Editing a minibinder against a Lokiarchaeota thioredoxin domain

The target is a thioredoxin domain-containing protein from Candidatus Lokiarchaeota, possibly just one domain of it: MVKEITEDELDEYIKTKKIVIADFSAVWCGPCKTLGKILEEKVVPKLENRDDIALVKIDIDKNRGIAEGLQIMSVPTMMFFYKGQRIVFQGENGQNEDRIVGFSPNIDQVIFSLIEQLEKTPEED

The starting design is a 66-residue minibinder: QPREGWRPLTFAGLDIEVDFERAEAVLVDPDRPERVRLEREGPHFLLTVRHADGTESVHVLLNRRQ

Structure prediction before any mutation:
Amino acid sequence: MVKEITEDELDEYIKTKKIVIADFSAVWCGPCKTLGKILEEKVVPKLENRDDIALVKIDIDKNRGIAEGLQIMSVPTMMFFYKGQRIVFQGENGQNEDRIVGFSPNIDQVIFSLIEQLEKTPEED
Amino acid sequence: QPREGWRPLTFAGLDIEVDFERAEAVLVDPDRPERVRLEREGPHFLLTVRHADGTESVHVLLNRRQ
């Protein structure tokens, strides 16, 4: 289940989980609800055995400090953390990105591709 | 080409320009098969890209002034 958390709880997850996937959202956001359904149907079941991965939701209206600090300019927006560090990855246009903006129909494939890439990265490097 | 008052952004792998006053969006590359539309969503804006296969990519652009 995708748990709604506060910005303080997000800091704790980032420190204690190997991978944190943060879905920045709002209750009034239609695309956020659509993303939430996809996460529950296609992503959460495949992560059930992974106690080292957290998939969480942060409400931008309830957590304005972190939403402003990360410059969340649209919802939904998804960010990834690996071993306490914010992840930068190459987006579809070949540029470096630190977030996935919006809902797209292949979002589950993108999420799993990023998880797979992170698990193949050498830890000491 | 959009005129002054249009704001550039990238979404769903596409370069898009939006006019918030008119609630309009256009693709920078007019030869792309995708369609874009911008709609008011309360104080914010819903930006939709319809792909050639009929699926949609969507997000809400936050109006920081409100």

Plausible as they may seem, all the structures and binding effects here are computed, not measured.

T55S would impair recognition of the target. True? Prediction: not true; recognition stays about steady. Binder T55, in the sixth strand, rests against target P105, and serine keeps that contact. The threonine's extra methyl group seems to add little. The starting design remains the incumbent, the best design so far and the base for each new mutant.

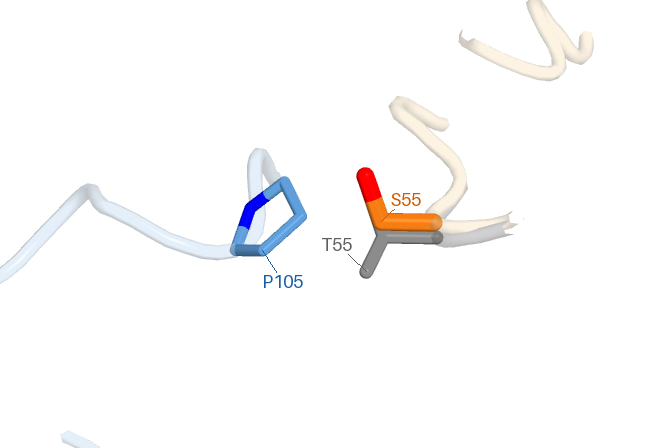
T55S beside target P105, with the old side chain in gray, the new one in orange and target residues in blue. Each close-up shows one of several predicted models, with close polar atoms joined by dashes; the text counts only contacts that most of the models share.

Is L46F a gain-of-affinity substitution? Prediction: no, it reduces affinity. From the binder's fifth strand, L46 leans on P31 in a target helix. The mutant has no reliable docked arrangement, so its contacts are unknown, but a rigid aromatic ring may be too bulky here. Leucine stays.

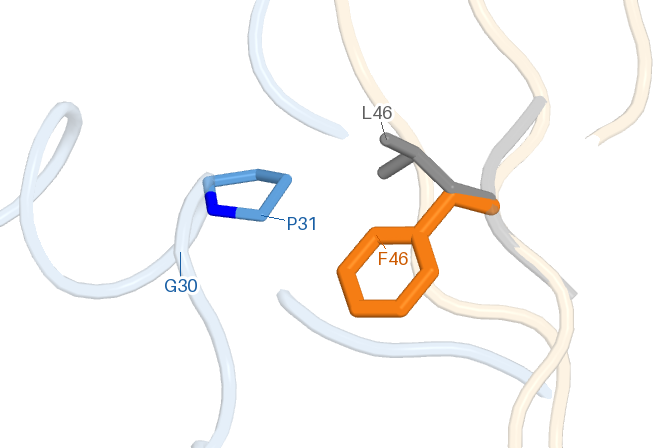
L46F, overlaid on the earlier design's pose, with target G30 and P31.

Does V58Q bring about stronger binding than that of the incumbent? Prediction: yes, stronger binding results. In the binder's sixth strand, valine and glutamine both touch target P31 and make a backbone hydrogen bond with target F103. Since the partners are the same, the contacts do not explain the gain. V58Q is carried forward.

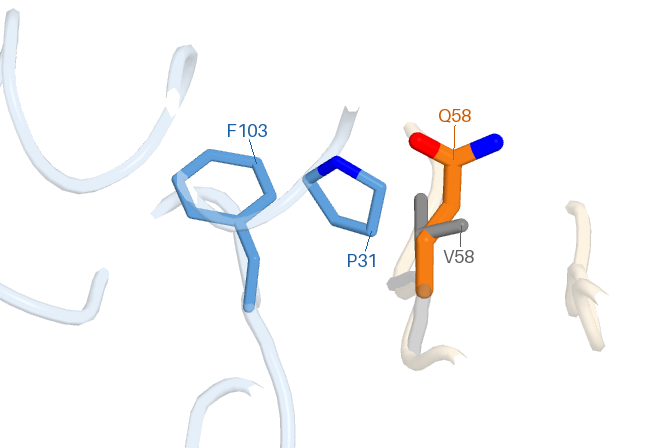
V58Q with target P31 and F103.

Does F11P/Q58N/L62M strengthen binding to the target? Prediction: no, binding gets much weaker, and no credible complex emerges. In the incumbent, F11 in the first strand covers target V101 and G102, while loop residue L62 nestles among target W28, I60, M73 and S74. Proline removes an aromatic ring and may disrupt the strand, and asparagine shortens the side chain by target P31. The blame cannot be divided, and all three edits are dropped.

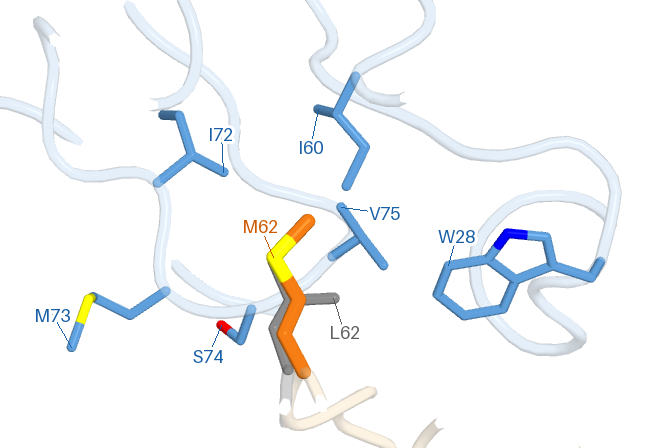
L62M, overlaid on the earlier design's pose, with target W28, I60, M73 and S74.

Would Q58E/L62F likely compromise the binder's hold on the target? Prediction: yes, severely, leaving the binder's placement uncertain. Glutamate brings a negative charge to the position beside nonpolar target P31. Phenylalanine remains hydrophobic but is wider than the leucine lying between target W28 and M73. Either could be responsible, and neither is kept.

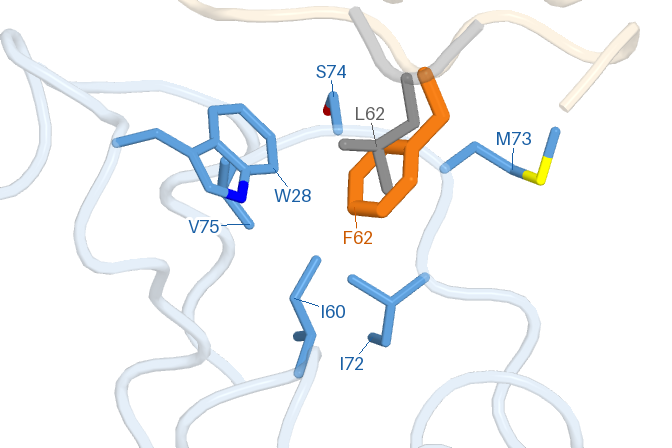
L62F with target W28, I60, M73 and S74.

Would F11Y/H44F make the binder better? Prediction: probably not; it looks far worse. In the incumbent, F11 meets target V101 and G102, and H44 in the fifth strand meets target W28. Both sites stay aromatic, but one gains a hydroxyl and the other loses its polar nitrogens. With no dependable model of the complex, the cause stays open, and the incumbent stands.

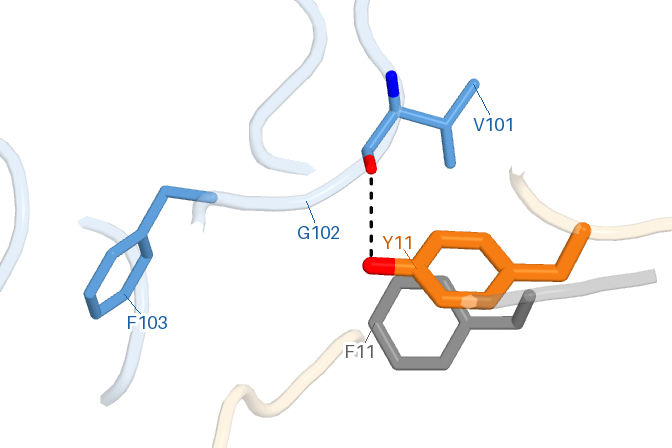
F11Y with target V101, G102 and F103.

H44Y/E56I/R64L would impair recognition of the target. True? Prediction: true, recognition would be badly impaired, with no convincing binding mode. In the incumbent, strand residue E56 only grazes target F103, S104 and P105, and loop residue R64 only brushes target E68 and I72. A larger ring at binder position 44 might crowd target W28, but swapping two charged residues for greasy ones could also matter. The mutant is set aside.

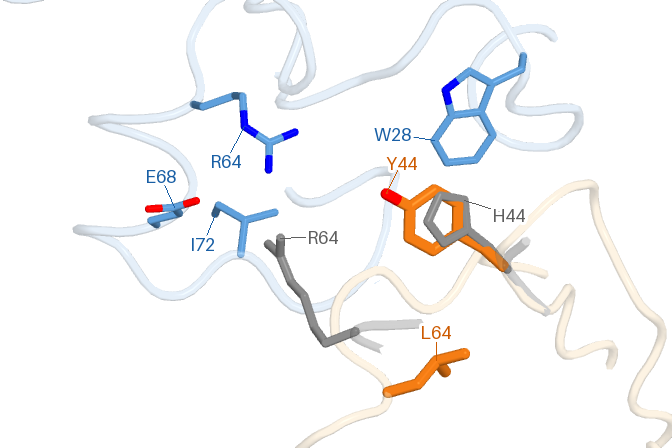
R64L and H44Y, overlaid on the earlier design's pose, with target W28, R64, E68 and I72.

Is G13D/Q58L/L62K a gain-of-affinity combination? Prediction: no, affinity falls sharply and the docking becomes unreliable. Lysine puts a charge where binder L62 meets the largely hydrophobic patch around target W28, I60 and M73, which is plausibly costly. However, the mutant also gives up the glutamine beside target P31 and a loop glycine that has no lasting target contact but may help the chain turn. None of these edits survives.

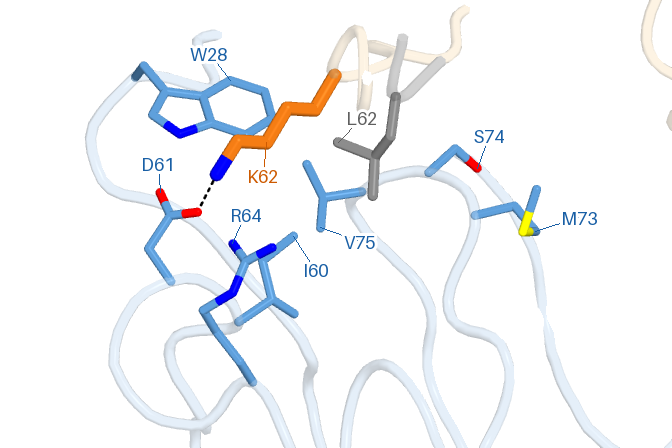
L62K with target W28, I60, D61, R64 and M73.

Does V28A give stronger binding than the incumbent's? Prediction: no, binding weakens greatly, and the mutant cannot be placed with confidence. Binder V28 is a loop residue with no consistent target contact, so the interface offers no explanation. Perhaps valine's extra bulk supports the binder's own fold. It stays.

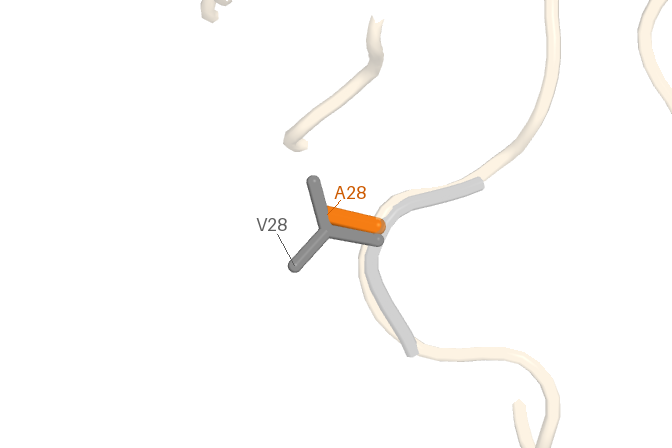
V28A, overlaid on the earlier design's pose, with no target residue near enough to draw.

Does E4P/H59M strengthen the binding of the binder to the target? Prediction: yes, by a large margin. Binder H59, in the sixth strand, hydrogen-bonds to target S74 and touches S74, V101 and G102. Methionine keeps only the V101 contact, while neighbouring binder V60 gains one with target V75. A flexible nonpolar chain may let the strand settle more snugly. Binder position 4 makes no regular target contact either way, though proline could stiffen its loop, so the credit cannot be assigned. This mutant becomes the incumbent.

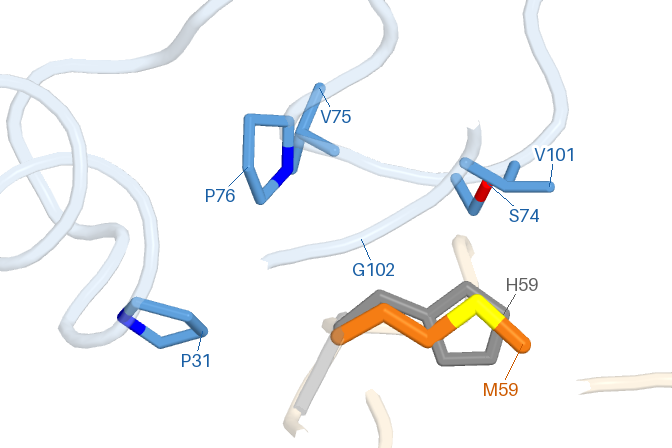
H59M with target S74, V75, V101 and G102.

Would L46I/L62M likely compromise the binder's hold? Prediction: yes, and heavily. Isoleucine at binder position 46 loses leucine's contact with target P31, while methionine at 62 keeps all of leucine's partners and adds target I72. Together with L46F, this suggests that leucine's particular shape suits P31, although methionine may carry its own cost. Both leucines are retained.

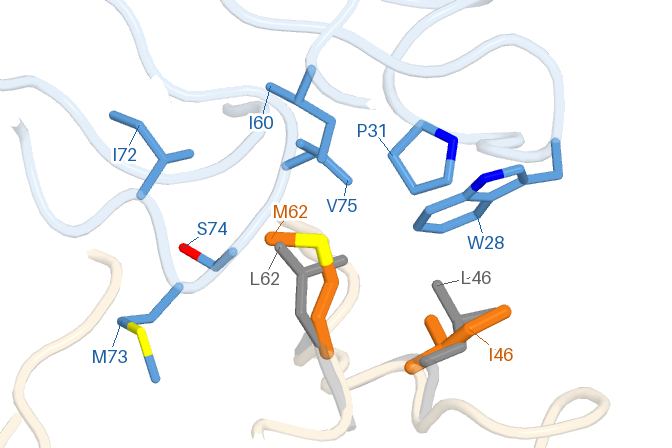
L62M and L46I with target W28, P31, I72 and M73.

Would F11I/R64W make the binder better? Prediction: probably not; it looks much worse. Binder R64 now touches target M73, and tryptophan extends this to target I60 and R64, with a hydrogen bond to the backbone of I72. Binder L62 also picks up target I72 and V75. Yet isoleucine at 11 reaches target V101 without G102, and binder V60 loses target V75. New contacts around the loop apparently fail to offset losses along the strands, and the incumbent is unchanged.

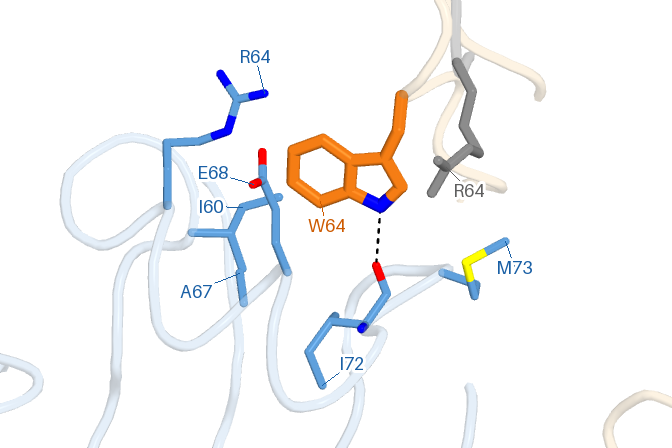
R64W with target I60, R64, I72 and M73.

E41D would impair recognition of the target. True? Prediction: not true; recognition is essentially unchanged. Neither acid makes a persistent target contact from this spot in the binder's fourth strand, and shortening the side chain preserves its charge. With nothing gained, glutamate stays.

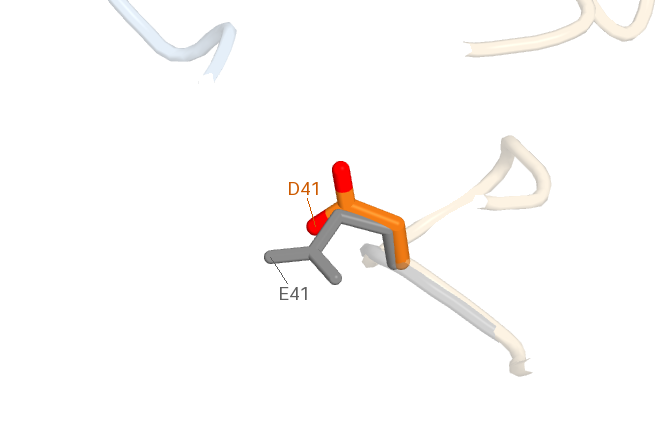
E41D, with no target residue close enough to be shown.

Is E56Q/L62A a gain-of-affinity pair? Prediction: no, it greatly reduces affinity. Glutamine at binder position 56 skims target F103 and P105 just as glutamate does. Alanine at 62 keeps the backbone hydrogen bond with target M73 but gives up all the packing against W28, I60, M73 and S74, and binder V60 trades target V75 for C29. The emptied hydrophobic site is the likelier cause, though it is not tested alone. The pair is dropped.

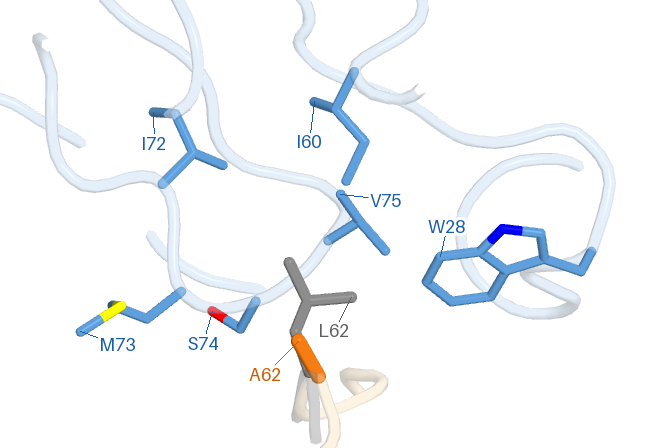
L62A with target W28, I60, M73 and S74.

Does P30D/V60F/R64F bring about stronger binding than that of the incumbent? Prediction: no, binding weakens. Phenylalanine at binder position 60 keeps target W28, P31 and the backbone bond with V75, but swaps packing against V75 for C29, while binder L62 gains V75. Phenylalanine at 64 touches target M73 as arginine does, and binder loop position 30 stays off the interface. The ring at 60 may be oversized, or the loop may miss its proline. Nothing is carried forward.

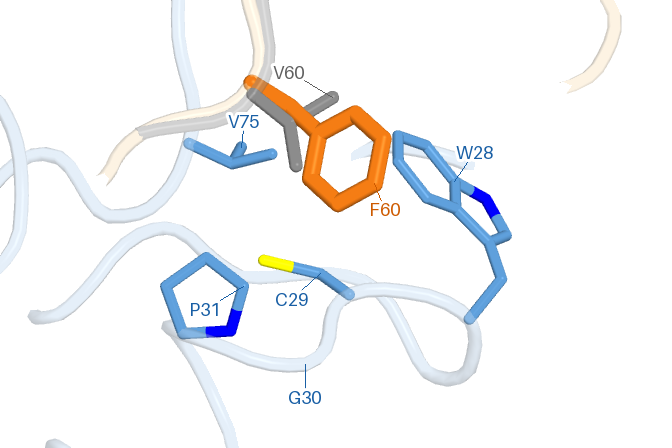
V60F with target W28, C29, P31 and V75.

Does D31S/T55S/R64P strengthen binding to the target? Prediction: yes, it strengthens binding. Serine at binder position 55 still meets target P105, and that edit alone made little difference earlier. Binder loop position 31 has no stable target contact before or after, and proline at 64 gives up arginine's contact with target M73. The contacts do not account for the gain, though proline might steady the loop bearing binder L62. All three edits join the incumbent.

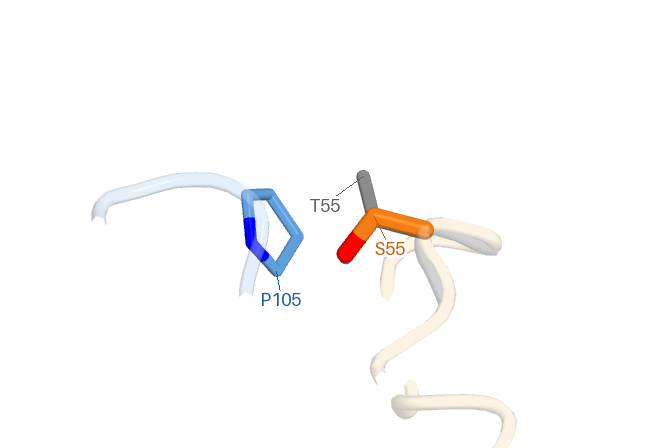
T55S beside target P105.

Would F11W/V60I/L62M likely compromise the hold of the binder on the target? Prediction: yes, the hold would probably loosen. Tryptophan at binder position 11 adds a hydrogen bond to the backbone of target V101 but loses G102. Isoleucine at 60 adds target C29, and methionine at 62 adds target I72 and V75. Meanwhile, binder S57 loses its hydrogen bond to target S104, which hints that the larger side chains nudge the strand out of place. The incumbent holds.

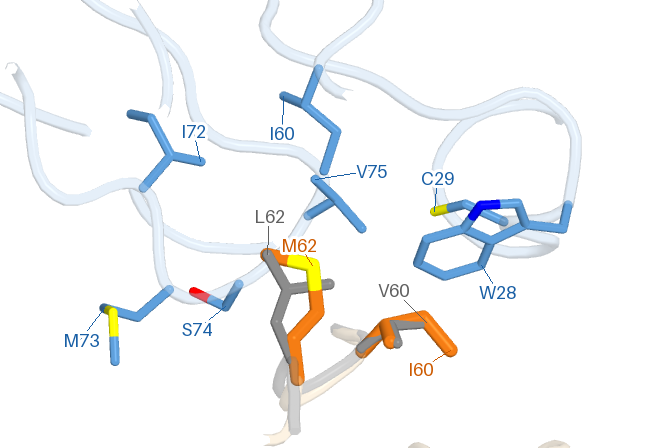
L62M and V60I with target W28, C29, I72, M73 and V75.

The best design overall carries E4P/D31S/T55S/V58Q/H59M/R64P and is predicted to bind far better than the start, with a confidently modelled interface: QPRPGWRPLTFAGLDIEVDFERAEAVLVDPSRPERVRLEREGPHFLLTVRHADGSESQMVLLNPRQ

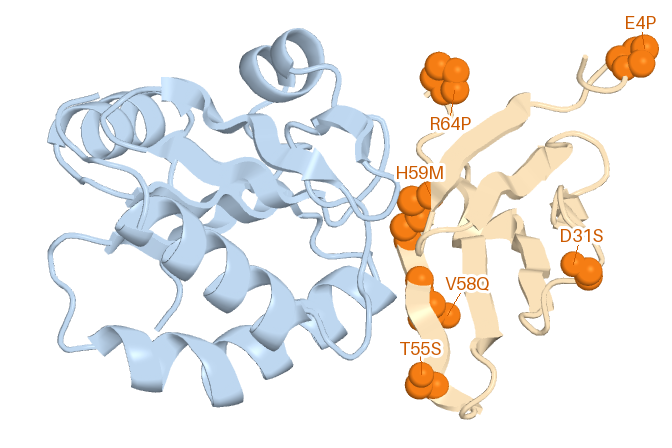
The whole final complex, with the target in pale blue, the binder in pale orange and side chains that differ from the start as orange spheres.

For this target, the predictions favor a binder whose sixth strand and following loop make backbone hydrogen bonds from Q58, V60 and L62 to target F103, V75 and M73, respectively. They favor medium-sized hydrophobic side chains along that stretch: leucine at 62 against target W28, I60, M73 and S74, valine at 60 against target W28, P31 and V75, and methionine at 59, tested only alongside E4P, against target V101. Beside target P31, glutamine is preferred to valine at 58, and leucine is the best residue tried at 46.

Around this core, the favored design keeps binder F11 over target V101 and G102, binder H44 against target W28, and binder S57 hydrogen-bonded to target S104. Binder H51 and a small serine or threonine at 55 meet target P105, while position 64 need not touch the target at all.

The predictions argue against enlarging binder L46 or trimming binder V28. Every mutant that replaces binder F11, H44, V60 or L62 also fares worse, though always with other edits present. Extra contacts from bulkier side chains are no guarantee of better predicted binding, and a close fit along the strand seems to matter more.